# Side-chain replacements in a minibinder against CesT

The target was the Tir chaperone family protein CesT from Alphaproteobacteria.

Target sequence: MTVLTRSGSMLSRHDVNNALAAFAVRAGLEELALGPDNVTSAEFGDEGIVAICYDEAAGSLRLLSPVGQLDAFAPLSGQAAMLRAALGFNIENMCSLGLETDAGVFLLSLRIYTLDRFGDEIIDFARQSVGVANWLEEFDVEASSHAVVDPSAMQNDPATVVLKP

Starting binder sequence: MIRKINPFPVDEEELKELKKYSIFRLAFLQFLYRLAKENGGEIDDEAYEKFMSFLSDLIKELKR

Modelled complex:
Amino acid sequence: MTVLTRSGSMLSRHDVNNALAAFAVRAGLEELALGPDNVTSAEFGDEGIVAICYDEAAGSLRLLSPVGQLDAFAPLSGQAAMLRAALGFNIENMCSLGLETDAGVFLLSLRIYTLDRFGDEIIDFARQSVGVANWLEEFDVEASSHAVVDPSAMQNDPATVVLKP
Amino acid sequence: MIRKINPFPVDEEELKELKKYSIFRLAFLQFLYRLAKENGGEIDDEAYEKFMSFLSDLIKELKR
């Protein structure tokens, strides 16, 4: 069979815990493993929080990160604008941006079906979540410019001596 | 730096670390703990309510 189906890409809890253990070593953590609820989470310095959720029935992982809040007391037009922006994001990206209504928190979500780039995907997702959070914050205050989160931006000043970190 | 987050803090040192979190992150922890209870984690109802109340109190303190 040459066509791979979702049912053919099932991750086991054991595979996920092995990948988490390998990531923990790489990241300098004592350990990282799924809890009884099939979730574990980590904080990435100033880059935010990522929850790693194992979906046993689907045999897949979901990465979750909080990226903003919807202010229920803000004018309805502003709330609608943020939800419209989230829809626009979802159309153009592999990640999904959604509102968790009980907490009023916008969540960035990504489903993962394989573990071959697991550690890199988590780090990339954490960085993307910071960028999305900055974008939502700037959108909420109607900012005309985007915050620059790339540390290499200082290297674009050719007339300036580049300072090494 | 990458740090593990314990979604089921049980001692006072772990609870003290939560006071350094933003409202944003505290709300996310409430979501994760609610998800854990709904997804069949064996969380005692009393422990759940105490932790959710603790997080709610921290959020209120940060909003003052």

All structures and binding effects described here were computed, and none has been tested by experiment.

## Round 1: A27L and L32A

The starting design, which served as the first reference, received A27L and L32A in helix 2. Binder A27 had grazed target Q69, A103 and V105, and binder L32 had grazed target S41 and A51. The mutant was classified as affinity-reducing in the prediction and was dropped. It could not be placed reliably on the target, so no contacts explained the loss.

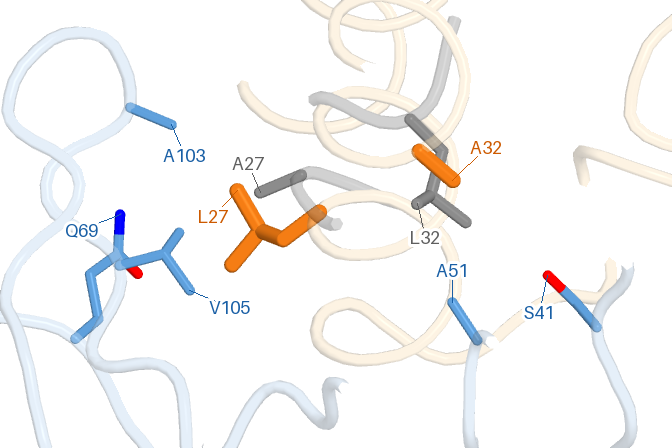
A27L and L32A are shown with old side chains in gray, new ones in orange, and target S41, A51, Q69, A103 and V105 in blue. In every panel, a dashed line is a polar contact in that particular model; the text goes by what most predictions agree on, which may be fewer bonds.

## Round 2: L35R and G40T

L35R and G40T replaced helix 2 residues that had no stable contact with the target. Predicted binding after these replacements was stronger, and the variant became the reference. T40 rested against target P36 and D37, while R35 brushed target D37, V39 and C53. Binder Y21 also gained a hydrogen bond to target E43, and binder I23 reached target Q69. The extended interface probably helped, although neither replacement was tested alone.

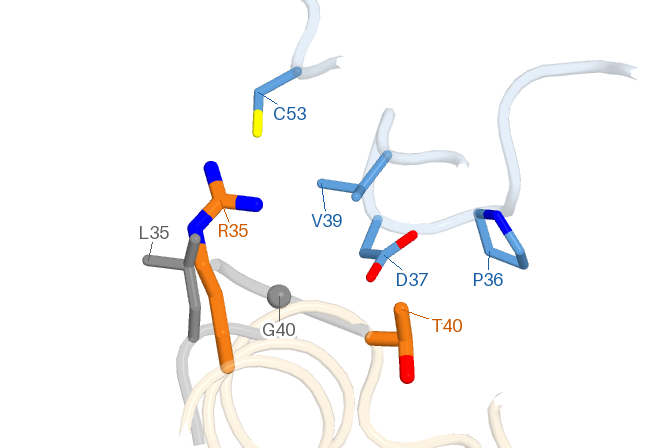
G40T and L35R are shown with target P36, D37, V39 and C53.

## Round 3: I2T and R34E

I2T altered a strand residue lying against target A27 and F44, and R34E altered a helix 2 residue just within reach of target D102. When introduced into the reference, the pair was predicted to impair binding severely and was rejected. No dependable bound arrangement emerged. A poorer hydrophobic fit at position 2 or repulsion between E34 and target D102 could have contributed.

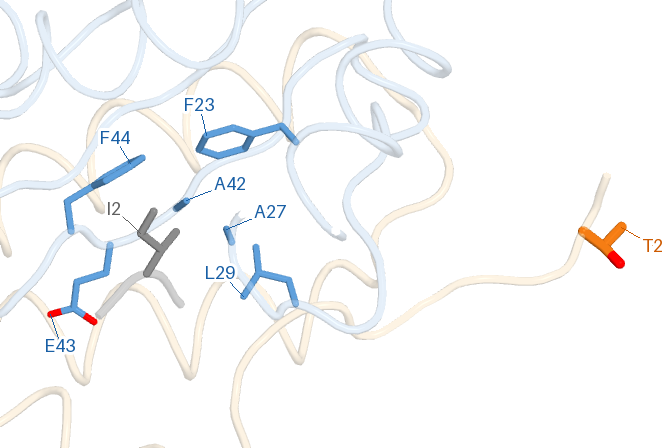
I2T is overlaid on the reference pose beside target F23, A27, L29 and F44.

## Round 4: R3W and A36N

R3W in the strand was combined with A36N in helix 2. R3 had formed both a backbone hydrogen bond and a salt bridge with target E43, whereas A36 had only skimmed target D37. The computed classification was strongly affinity-reducing, and the reference stood. The bound position was uncertain. Tryptophan cannot form the salt bridge, which offered one explanation, but A36N could also have been responsible.

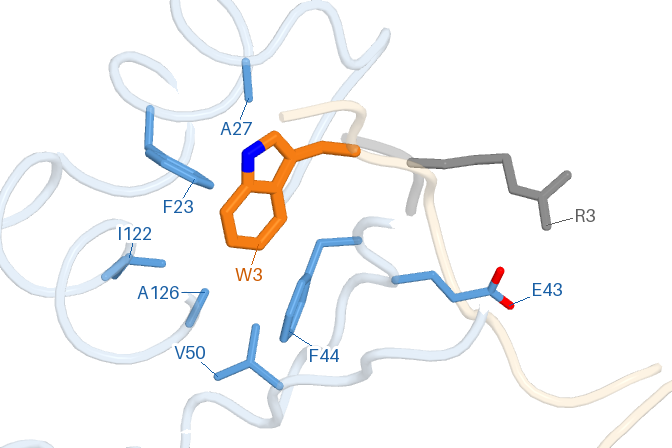
R3W is shown with target F23, A27, E43 and F44.

## Round 5: R25Q

R25Q replaced a helix 2 arginine that had formed a salt bridge with target E43, hydrogen-bonded to the backbone of target D46 and E47, and leaned on E47 and I49. Modeled binding after R25Q was stronger, and the replacement was carried forward. Of these partners, Q25 kept only I49. Binder K20 now paired with target E43, while binder I23 lost target Q69. The lysine may have compensated for the arginine, but the contacts did not clearly explain a net gain.

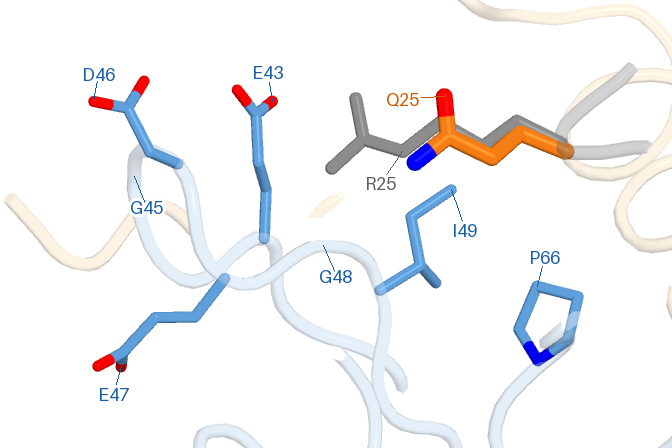
R25Q is shown with target E43, D46, E47 and I49.

## Round 6: F24T

F24T exchanged a helix 2 aromatic ring, which had covered target P66, V67 and G68, for a small polar side chain. In this binder, the replacement was predicted to improve binding, and it was retained. T24 contacted target P66, G68 and Q69. Threonine may have fitted more easily against this stretch of the target, where glycine leaves the backbone exposed.

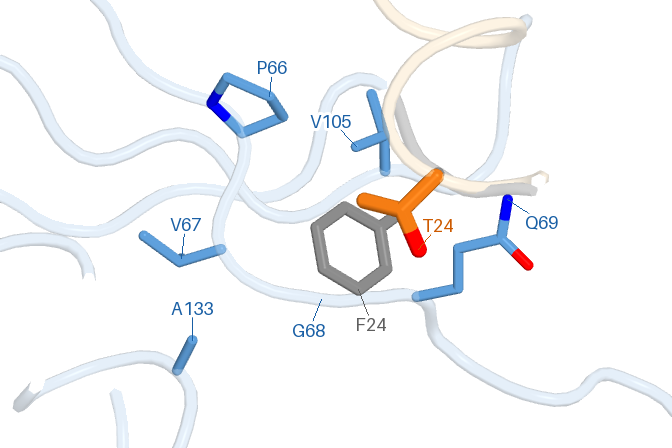
F24T is shown with target P66, V67, G68 and Q69.

## Round 7: M1Y and L32F

M1Y changed the N-terminal residue, whose backbone had hydrogen-bonded to target G45, and L32F enlarged a helix 2 residue resting on target A51. The prediction classed the mutant as strongly affinity-reducing, and it was discarded. Y1 preserved the backbone bond, F32 reached target V39, A51, C53 and L64, and binder F28 gained target S65. The added contacts did not explain the decline. Crowding by F32 was possible, but its effect could not be separated from that of M1Y.

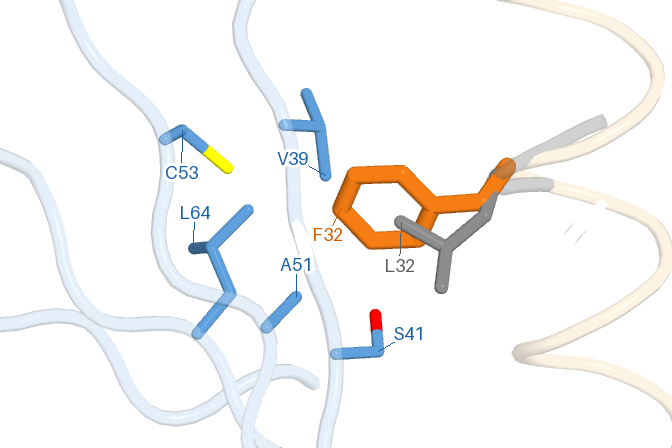
L32F is shown with target V39, S41, A51, C53 and L64.

## Round 8: K4H, I5L and F31K

This round combined K4H in the strand, I5L in the following loop and F31K in helix 2. K4 had formed a salt bridge with target E31 and touched target L32. I5 had contacted target S41, A42, E43 and I49, with a backbone bond to S41, and F31 had lain against target L64, E100 and L107.

Binding after these replacements was expected to be weaker, so none was kept. H4 lost the salt bridge, while L5 reproduced the isoleucine's contacts. K31 paired with target E100 but gave up L64 and L107. Binder T24 and A36 also lost target Q69 and D37, respectively. The new charge pair may have been a poor trade for hydrophobic burial, although F31K was not isolated.

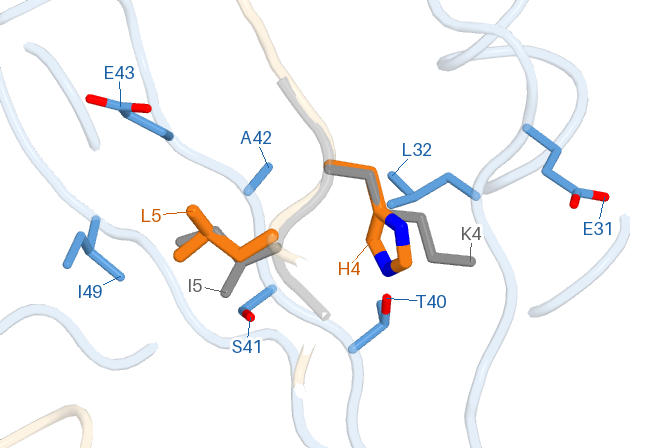
I5L and K4H are shown with target E31, L32, S41, A42, E43 and I49.

## Round 9: I2S

I2S replaced the strand isoleucine that had rested against target A27 and F44. Introduced alone, it impaired modeled binding and was not adopted. S2 touched target L29 and F44, and binder E42 reached target P36, but binder K4 lost its salt bridge to target E31. A small polar serine probably covered this nonpolar patch less well, consistent with the result for the variant containing I2T.

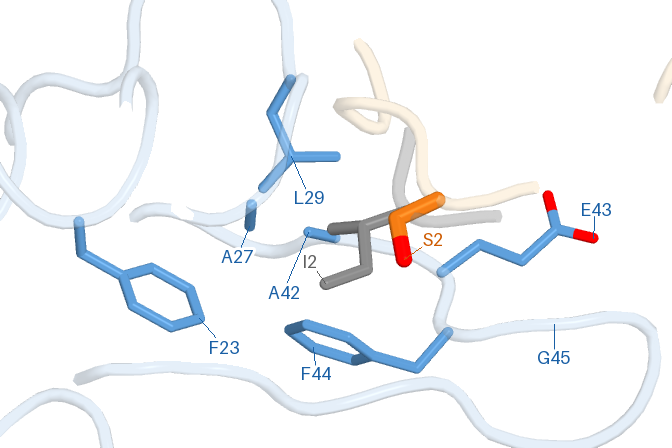
I2S is shown with target F23, A27, L29 and F44.

## Round 10: K4A, A27K and S53K

K4A in the strand accompanied A27K in helix 2 and S53K in helix 3. K4 had paired with target E31 and touched target L32, binder A27 had grazed target Q69 and A103, and S53 had made no lasting contact. The mutant's predicted classification was affinity-enhancing, and it became the reference.

K27 lay along target Q69, A103 and V105 and hydrogen-bonded to Q69 and the backbone of target L70. A4 made only light contacts, and K53 stayed off the interface. Binder I23 and E42 gained target Q69 and P36, respectively. Lysine's long chain and terminal hydrogen-bond donor made A27K a plausible contributor, but the gain could be assigned only to the set.

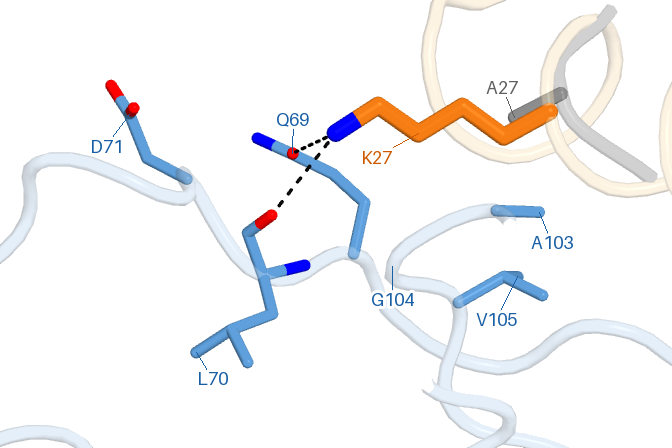
A27K is shown with target Q69, L70, A103 and V105.

## Round 11: I2L, P7A and A36L

I2L, P7A and A36L altered the strand, a loop and helix 2, respectively. I2 had contacted target F23, A27, L29 and F44, P7 had brushed target S41, and A36 had rested on target D37. Computed binding after the replacements was weaker, leaving the reference unchanged. L2 lost target F23, A7 had no stable partner, and L36 kept target D37. Binder I5 lost target A42, although binder Y21 gained a hydrogen bond to target E43. A looser fit of the N-terminal segment was one possible cause.

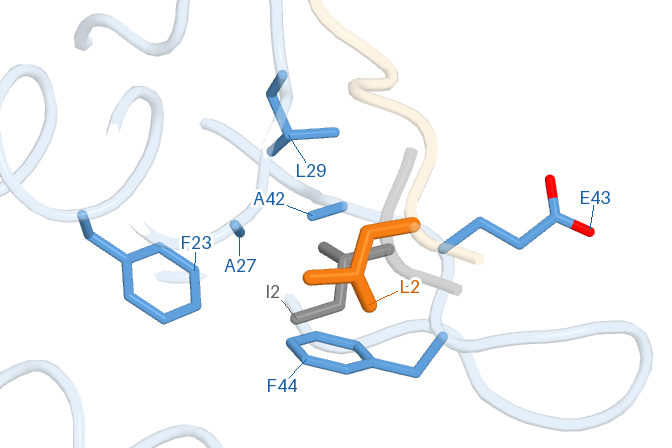
I2L is shown with target F23, A27, L29 and F44.

## Round 12: K20M

K20M removed a charge from helix 1, at a residue with no persistent target contact in the current reference. When introduced, it was predicted to impair binding greatly and was rejected. M20 likewise made no stable contact, but binder I23 and K27 both lost their packing against target Q69. The local contacts did not explain so large an effect. Longer-range attraction to target E43, the lysine's partner in round 5, may have mattered.

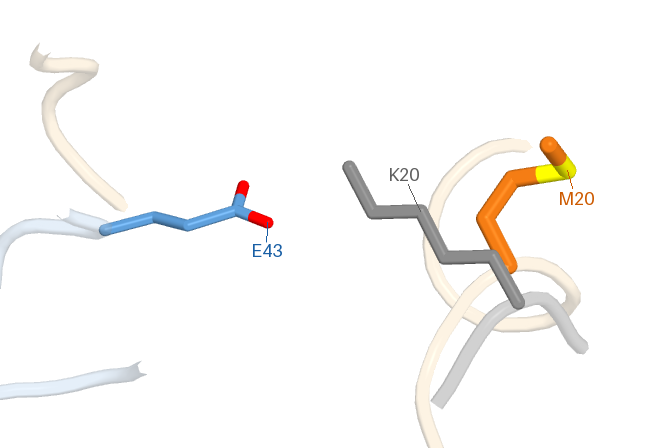
K20M is shown with target E43.

## Round 13: T24W

T24W placed a large ring in helix 2, where threonine had contacted target P66, G68 and Q69. The model classified the mutant as strongly affinity-reducing, and threonine was kept. W24 held those contacts and added target V67, and binder Y21 reached target E43. However, binder I23 and K27 no longer lay against target Q69, and binder F31 lost target L64. Together with round 6, this suggested that aromatic bulk here hindered the seating of the helix.

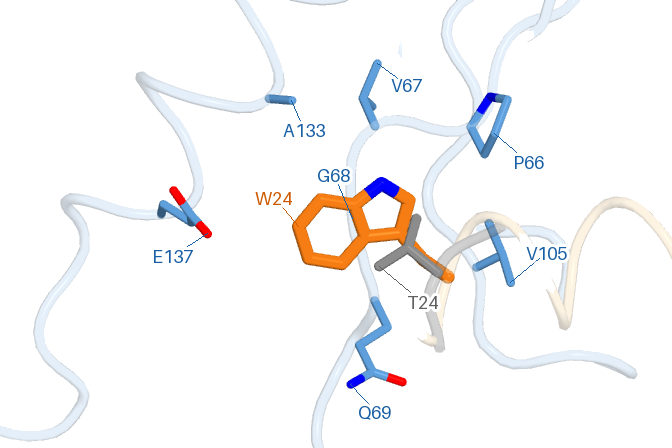
T24W is shown with target P66, V67, G68 and Q69.

## Round 14: Y21W

Y21W enlarged a residue in the loop before helix 2 that had leaned on target I49. Predicted binding after Y21W was much weaker, and the variant was set aside. Its placement on the target was too uncertain to assign contacts. The larger ring may not have fitted, and it lacked the hydroxyl with which tyrosine could bond to target E43.

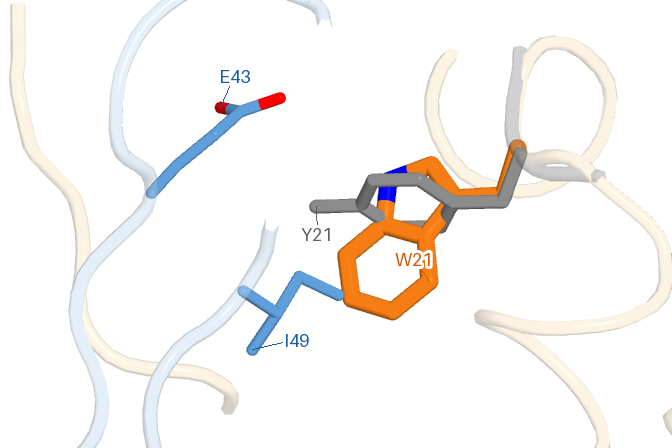
Y21W is overlaid on the reference pose beside target E43 and I49.

## Round 15: L29F

L29F replaced a helix 2 leucine that had only just reached target I49. In this binder, the replacement improved computed binding and entered the reference. F29 made fuller contact with target I49, while binder E42 lost target P36. The ring probably closed a gap beside a hydrophobic side chain that leucine had covered poorly.

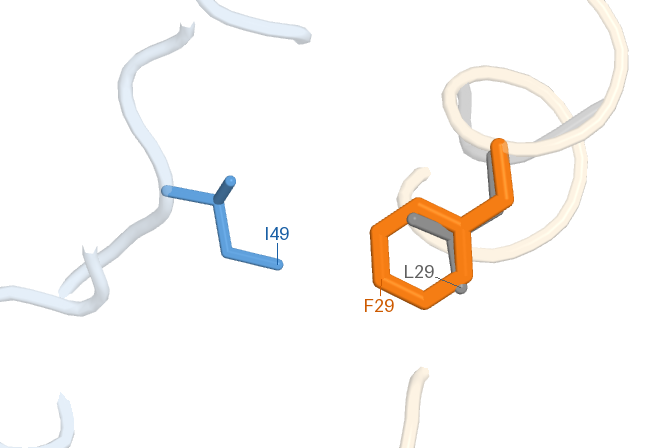
L29F is shown with target I49.

## Round 16: F28D

F28D put an acid in helix 2, where phenylalanine had nestled among target I49, A51, L64, P66 and L107. The mutant was predicted to be strongly affinity-reducing and was dropped. No credible complex was obtained. The replacement probably removed a central hydrophobic anchor while presenting a charge to a surface unable to compensate for its burial.

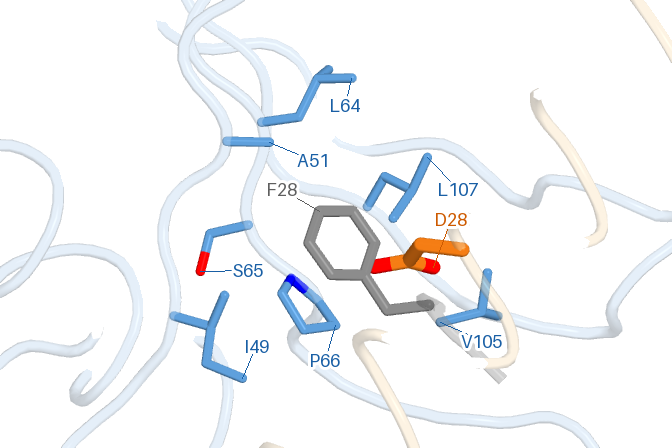
F28D is overlaid on the reference pose beside target I49, A51, L64, P66 and L107.

## Round 17: F31M and R35E

F31M and R35E were both made in helix 2. F31 had contacted target L64, E100 and L107, and R35 had rested against target C53. Binding after the pair was expected to be far weaker, and the reference was retained. The binding geometry could not be resolved. Loss of the ring or repulsion between E35 and target D37 could have contributed, but neither was tested separately.

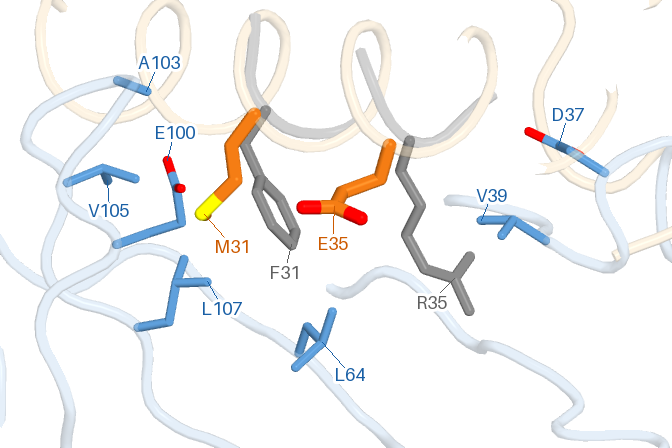
F31M and R35E are overlaid on the reference pose beside target D37, V39, L64, E100 and L107.

## Final design and target preferences

The best design was that of round 15, which carried K4A, F24T, R25Q, A27K, L29F, L35R, G40T and S53K. It was predicted to bind far better than the starting design, and its interface was modeled with confidence.

Final binder sequence: MIRAINPFPVDEEELKELKKYSITQLKFFQFLYRRAKENTGEIDDEAYEKFMKFLSDLIKELKR

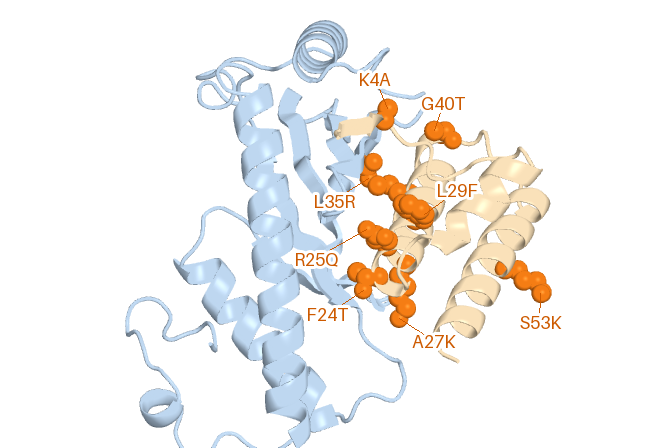
The final complex is shown with the target in pale blue, the binder in pale orange, and side chains that differ from the start as orange spheres.

The predictions favored a binder that engaged CesT through both its N-terminal segment and helix 2. Binder M1, R3 and I5 made backbone hydrogen bonds to target G45, E43 and S41, respectively. This segment did best with hydrophobic isoleucine at position 2 and with arginine at position 3, opposite target E43.

Along the helix, the favored design placed F28 on the hydrophobic patch formed by target I49, A51, L64, P66 and L107, flanked by binder F29, F31, L32 and the loop residue Y21. Neutral glutamine was preferred to arginine at position 25. Around target Q69, the best combination was compact threonine at position 24 and a long hydrogen-bond donor at 27, while binder A36 and T40 met the target's P36–D37 loop.

The predictions disfavored small polar residues at position 2, an acid at 28, tryptophan at 21, aromatic bulk at 24 and methionine in place of K20. Combined replacements also cautioned, less directly, against removing the ring at 31, resizing L32 or placing acids at 34 and 35, near target D102 and D37. Additional contacts alone did not ensure stronger predicted binding.